Side-chain edits in a nanobody designed against a ParB N-terminal domain-containing protein

Target, a ParB N-terminal domain-containing protein from Pseudomonadota: MTKILTNYSILKLPVSQLRPSEKINVEAARMLAKTIAEKGKWIQPILVENRHRVIMDGHHRHFCATLLGLSFIPCVLLSYGDPNLDVTYWSDSAPVAVDQIIQAGLSGELMKLKTTRHRLQVPLPTCSVDLDDLR

Starting nanobody (VHH): EVQLVESGGGLVQAGGSLRLSCAASGFTSSNNATYWYRQAPGKEREWVAAIWDDGFTLYADSVKGRFTISRDNSKNTVYLQMNSLKPEDTAVYYCNVRRFSSPIFITDYWGQGTQVTVSS

In silico complex, binder last:
Amino acid sequence: MTKILTNYSILKLPVSQLRPSEKINVEAARMLAKTIAEKGKWIQPILVENRHRVIMDGHHRHFCATLLGLSFIPCVLLSYGDPNLDVTYWSDSAPVAVDQIIQAGLSGELMKLKTTRHRLQVPLPTCSVDLDDLR
Amino acid sequence: EVQLVESGGGLVQAGGSLRLSCAASGFTSSNNATYWYRQAPGKEREWVAAIWDDGFTLYADSVKGRFTISRDNSKNTVYLQMNSLKPEDTAVYYCNVRRFSSPIFITDYWGQGTQVTVSS
């Protein structure tokens, strides 16, 4: 069986266009933001659903961008139909109803911290974007 | 409701100093961050510096070592001390306060701006 190789592009998206679906630990995000500021570079793109711009993974990093006064975040746009994307509940590893995630992002009624787990079954691209290029 | 009043701008010779103030009313001292931006004629608005409610500070590379941001919580005022001013620092300076009540309730407040003109 031949594996299909998929290239994931990193795009700089406006912070204001991204819709969280989960609550965060604010103090953890503050600590992470200081680490990002110290490095001066953004390394890990966040995962974003391509139609509604609902955040799949990277909620703490999204809040960091807000704290750092950034206008853009490096993102990878994905579809929930992507065969490389595995989505489960953290609590029991059961498959997740995608509509729940989308509705949380659209309504602003955020799910609890660490409700869903989004994993790509292939390596995620990384970047090295100067924070000044994201302002 | 939060209101911001910038002051301290003016005309100064190159190499001189100015201190900008951003006085805020109607907000708490927690869960916010204050930012300075500037916009020169014909240019896009540019981030300058930030201070968080816990005192953490950040600076744009172009102003590091010359500008210092600070906060006086007793007066609800953030200051931008600008030393070694250059003609390139000429701009309208804007104070921005960002409040974070949750990941999706982020409110920005902006002041009216204060003009800084650095003559050569």

The site included target helix residues Arg30, Ala33, Lys34, Ala37, Phe63, Thr66 and Leu67, and loop residues such as Pro20, Ile24, Leu110 and Arg135. In the starting nanobody, CDR2 met the basic pair Arg30 and Lys34, CDR1 reached the backbone of Thr66 and Leu67, and CDR3 covered the largely nonpolar surface from Thr66 to Pro20. Numbering is sequential along each chain and follows no antibody scheme.

All structures and binding effects described here came from computation, not from experiment. Each mutant was made from, and compared with, the best design at that point, called the parent.

F56Y in CDR2 left predicted affinity about the same. Phe56 had rested against target Lys34 and Ala37, whereas tyrosine kept only the Lys34 contact. The added hydroxyl brought no evident benefit, and the edit was not kept.

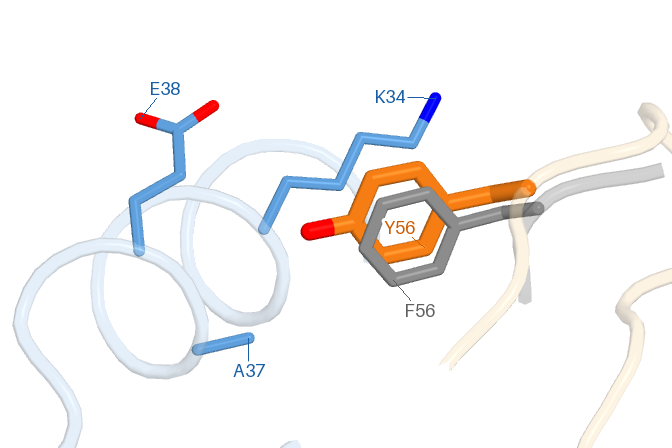
F56Y with target Lys34, Ala37 and Glu38, showing the old side chain in gray, the new one in orange and target residues in blue. These views use one predicted model apiece and draw its polar contacts as dashes; the text counts only contacts that most of the models share.

Y35T in CDR1 increased predicted affinity. Tyr35 had hydrogen-bonded to the backbone of target Thr66 and Leu67 and touched Gly69. The smaller threonine made no lasting contact, and binder Phe100 also lost its contact with target Thr66. These losses did not explain the gain, although the bulky ring may have been costly to accommodate. This mutant became the parent.

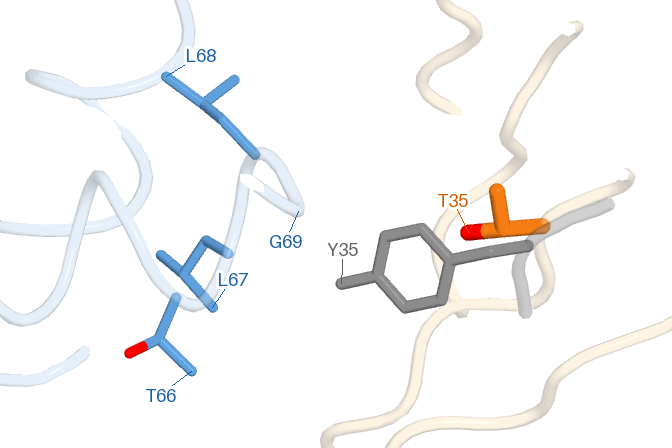
Y35T beside target Thr66, Leu67, Leu68 and Gly69.

With N31E in CDR1, predicted affinity decreased sharply. Asn31 had only grazed target Val26 and Arg30, and the mutant could not be placed reliably on the target. A glutamate near an arginine might seem favorable, and the sparse original contacts offered no explanation for the loss. Asn31 stayed.

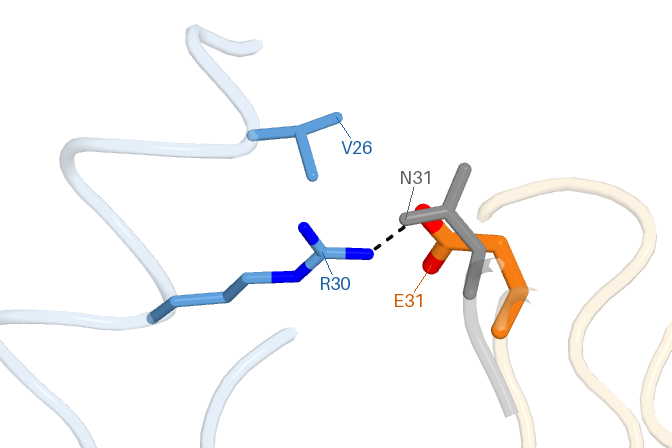
N31E near target Val26 and Arg30.

A33F, also in CDR1, produced an increase in predicted affinity. Binder Ala33 had made no steady contact, but the phenyl ring reached target Leu67, and binder Leu58 gained a contact with target Leu68. Better burial of these neighboring leucines plausibly accounted for the gain. The edit was carried forward with Y35T.

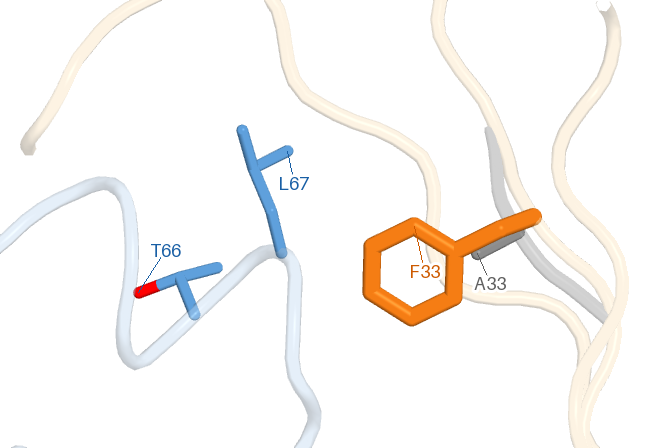
A33F with target Thr66 and Leu67.

Combining F56Q in CDR2 with I104Y in CDR3 greatly decreased predicted affinity. In the parent, Phe56 lay against target Lys34 and Ala37, and Ile104 against target Pro20 and Gly108. No dependable complex emerged for the mutant, which was discarded. Losing the ring at 56 or crowding the target loops at 104 could each have contributed.

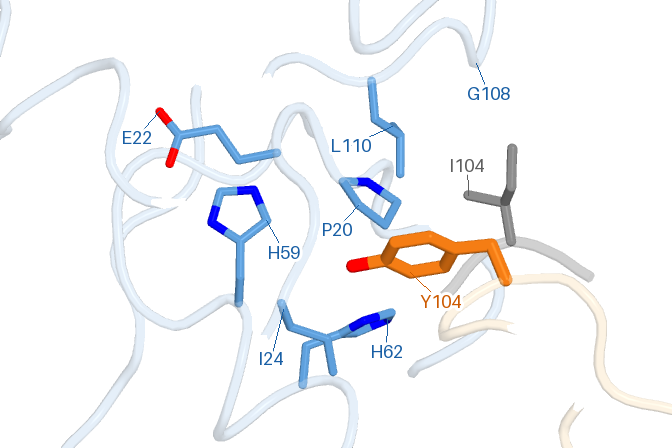
I104Y among target Pro20, Glu22, Ile24, His59, His62, Gly108 and Leu110.

R98H in CDR3 caused a large decrease in predicted affinity. Arg98 had lain against target Thr66 and hydrogen-bonded to its backbone, while histidine touched Leu67 instead and the nanobody shifted. Despite new contacts from binder Trp47 and Trp52, the shift separated Trp52 from target Leu67 and Leu58 from target Leu68, and broke the salt bridge from Asp54 to target Arg30. Histidine was probably too short to preserve the backbone bond, and the parent was retained.

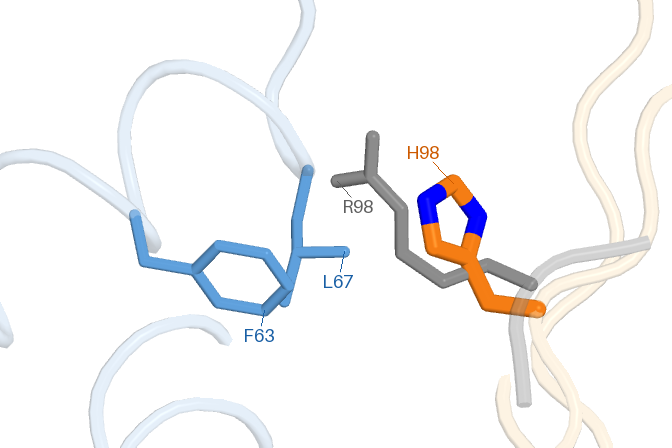
R98H with target Phe63 and Leu67, the old binder laid onto the new pose.

Predicted affinity decreased with P103T in CDR3. Proline had nestled against target Pro20, Ile24 and Leu110, but threonine only brushed target Lys23 and Phe63. Binder Ile106 gained contact with Phe63, while Ile104 lost target Gly108. The rigid, nonpolar proline ring likely suited this patch and helped shape the loop, and it stayed in place.

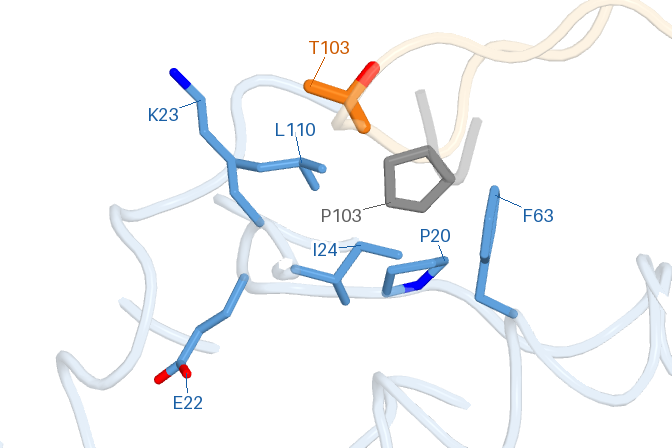
P103T among target Pro20, Glu22, Lys23, Ile24, Phe63 and Leu110.

The R98N mutant showed a steep decrease in predicted affinity and was dropped. Where arginine had bonded to the backbone of target Thr66, asparagine gave no trustworthy binding arrangement. Both asparagine and histidine can donate hydrogen bonds, so the results suggested that arginine's reach, and perhaps its charge, mattered.

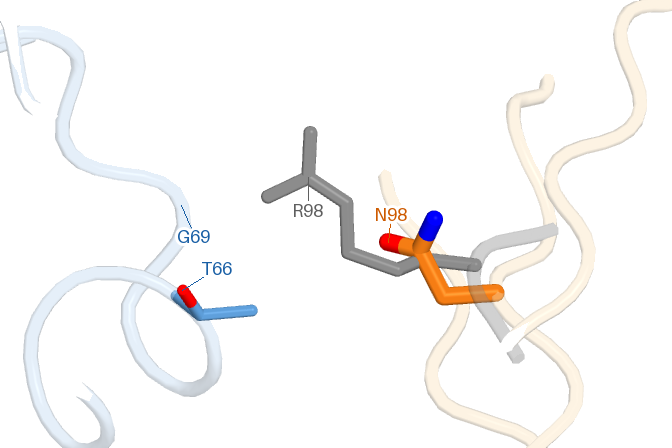
R98N with target Thr66 and Gly69, the mutant laid onto the parent's pose.

F33Y made no appreciable difference to predicted affinity. Tyrosine kept the contact with target Leu67 and added a hydrogen bond to target Arg30. CDR3 gained contacts with target Thr66 and Phe63 but lost some with Pro20, Gly108 and Leu110. These exchanges may have cancelled out, with the ring itself doing the useful work. Phe33 remained.

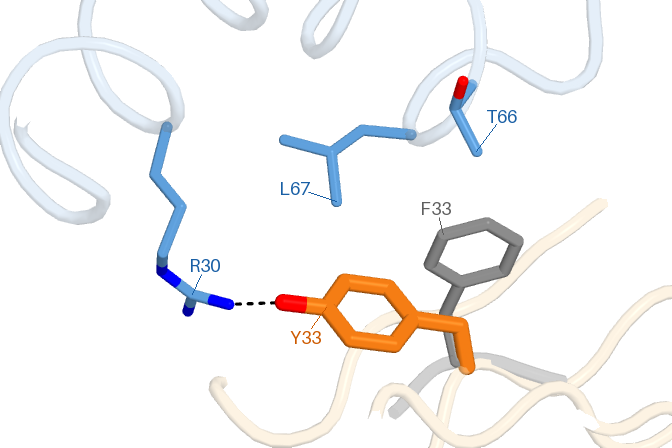
F33Y with target Arg30, Thr66 and Leu67.

Together, F33G in CDR1 and F100Y in CDR3 decreased predicted affinity severely. Glycine gave up the contact with target Leu67, and Tyr100 engaged target Thr66, including its backbone, where Phe100 had covered Phe63 and Leu67. The nanobody moved, and although binder Phe56 and Leu58 found new contacts, Trp52 came away from target Arg30, Ala33 and Lys34. Uncovering the nonpolar patch was a likely cause, but neither edit was tested alone, and neither was kept.

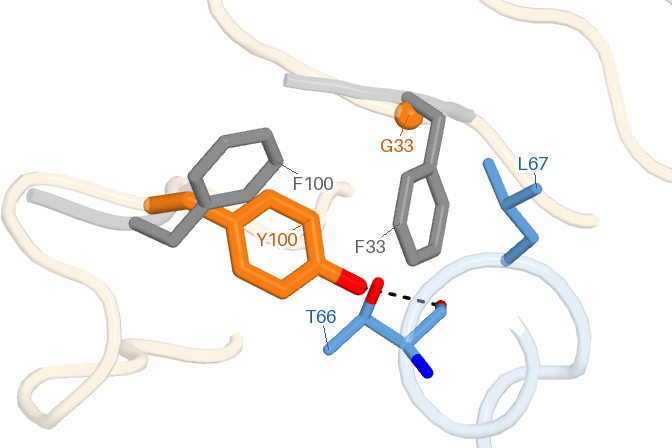
F100Y and F33G with target Thr66 and Leu67, the old binder laid onto the new pose.

L58D in CDR2, paired with I106W in CDR3, increased predicted affinity. Position 58 traded a nonpolar contact with target Leu68 for a salt bridge to target Arg135, while Trp106 lay against target Thr66 as isoleucine had. Binder Phe100 regained Thr66, Pro103 exchanged target Pro20 and Leu110 for Phe63, and Ile104 lost target Gly108. The new charge pair, the larger aromatic surface or both may have helped. The double mutant became the parent.

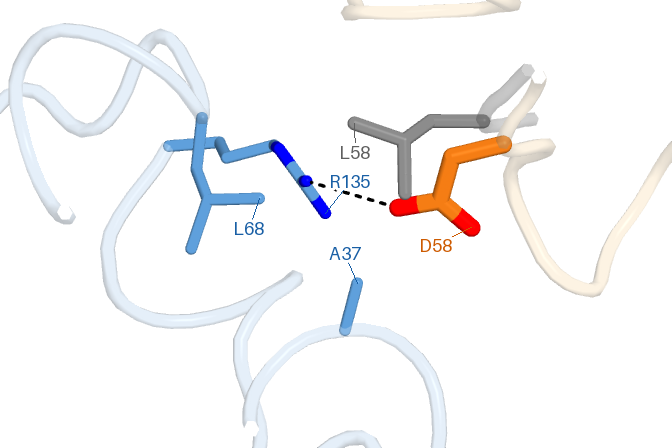
L58D with target Ala37, Leu68 and Arg135.

A large decrease in predicted affinity followed D53L in CDR2. Asp53 had formed a salt bridge with target Arg30, and the mutant had no well-defined placement. Leucine is similar in size but cannot pair with arginine, which pointed to the carboxylate as the important feature. The edit was rejected.

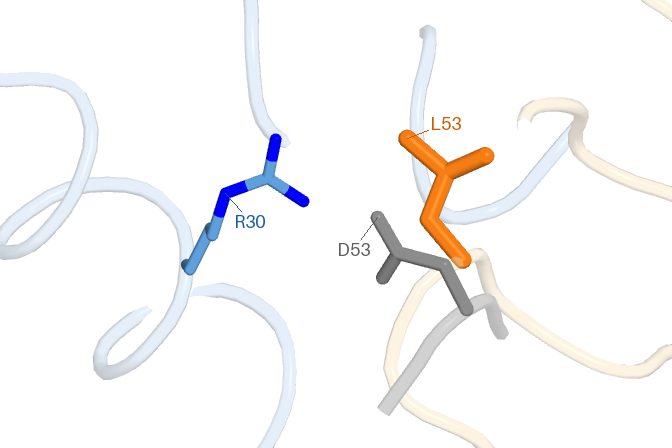
D53L beside target Arg30.

Predicted affinity was essentially unchanged by I104V in CDR3. Valine touched target Pro20 and Leu110 just as isoleucine did in the parent, suggesting that a slightly smaller branched side chain was enough for this patch. The parent kept Ile104.

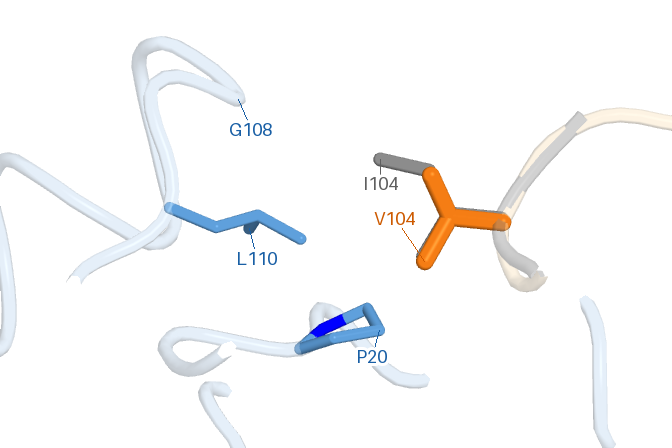
I104V with target Pro20, Gly108 and Leu110.

The mutant carrying F33L and F100N had greatly decreased predicted affinity and was set aside. Both phenylalanines had contacted target Leu67, with Phe100 also covering Phe63 and Thr66, and the mutant complex could not be modelled with confidence. As with the earlier pair at these positions, losing aromatic surface appeared costly, though each ring's share remained unknown.

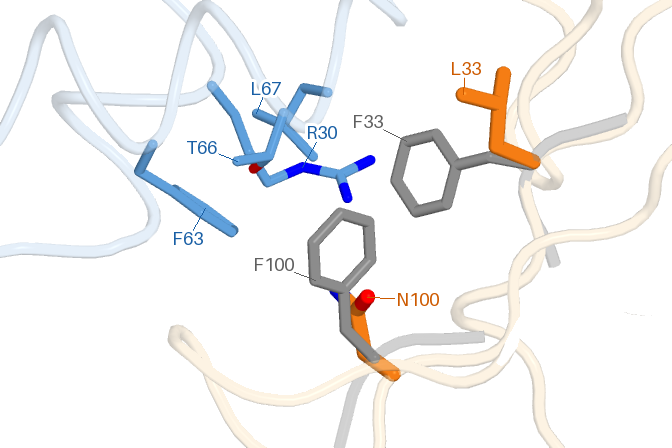
F100N and F33L with target Arg30, Phe63, Thr66 and Leu67, the mutant laid onto the parent's pose.

D54L with F56Y, both in CDR2, sharply decreased predicted affinity. Asp54 had formed salt bridges with target Arg30 and Lys34, and Phe56 had touched Lys34 and Ala37; the mutant's position on the target was uncertain. Because F56Y alone had been neutral, albeit in an earlier parent, loss of the aspartate was the likelier cause. Neither edit was adopted.

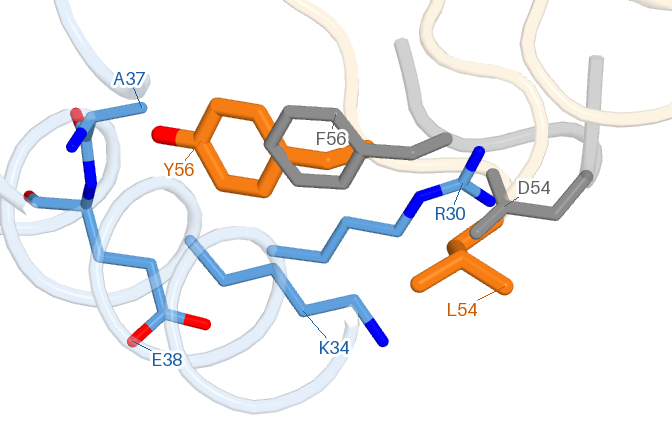
F56Y and D54L with target Arg30, Lys34, Ala37 and Glu38.

The best design overall carried A33F, Y35T, L58D and I106W. Its interface was modelled with confidence, and its predicted affinity was greatly increased over that of the starting nanobody.

Final sequence: EVQLVESGGGLVQAGGSLRLSCAASGFTSSNNFTTWYRQAPGKEREWVAAIWDDGFTDYADSVKGRFTISRDNSKNTVYLQMNSLKPEDTAVYYCNVRRFSSPIFWTDYWGQGTQVTVSS

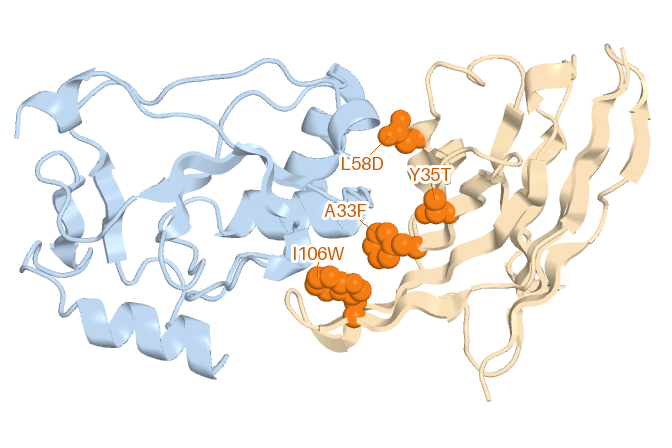
The whole final complex, with the target in pale blue, the binder in pale orange and the side chains that differ from the start as orange spheres.

Overall, the predictions favored acidic side chains facing the target's basic residues and aromatic rings over its nonpolar helix surface. Binder Asp53 and Asp54 paired with target Arg30, and Asp54 also with Lys34, flanked by Trp52 (never edited) and either phenylalanine or tyrosine at 56. An aromatic ring at binder position 33 suited target Leu67, alongside Phe100, and Arg98 reached the backbone of target Thr66. Proline at 103 and isoleucine or valine at 104 suited the nonpolar target loops. Threonine was preferred to tyrosine at 35, and Asp58, facing target Arg135, was favored in combination with Trp106.

The predictions disfavored replacing the binder's aspartates at 53 or 54 with leucine, shortening Arg98, removing the rings at 33 and 100 together, placing glutamate at 31 or threonine at 103, and combining Gln56 with Tyr104. An added hydrogen bond was not by itself enough to increase predicted affinity.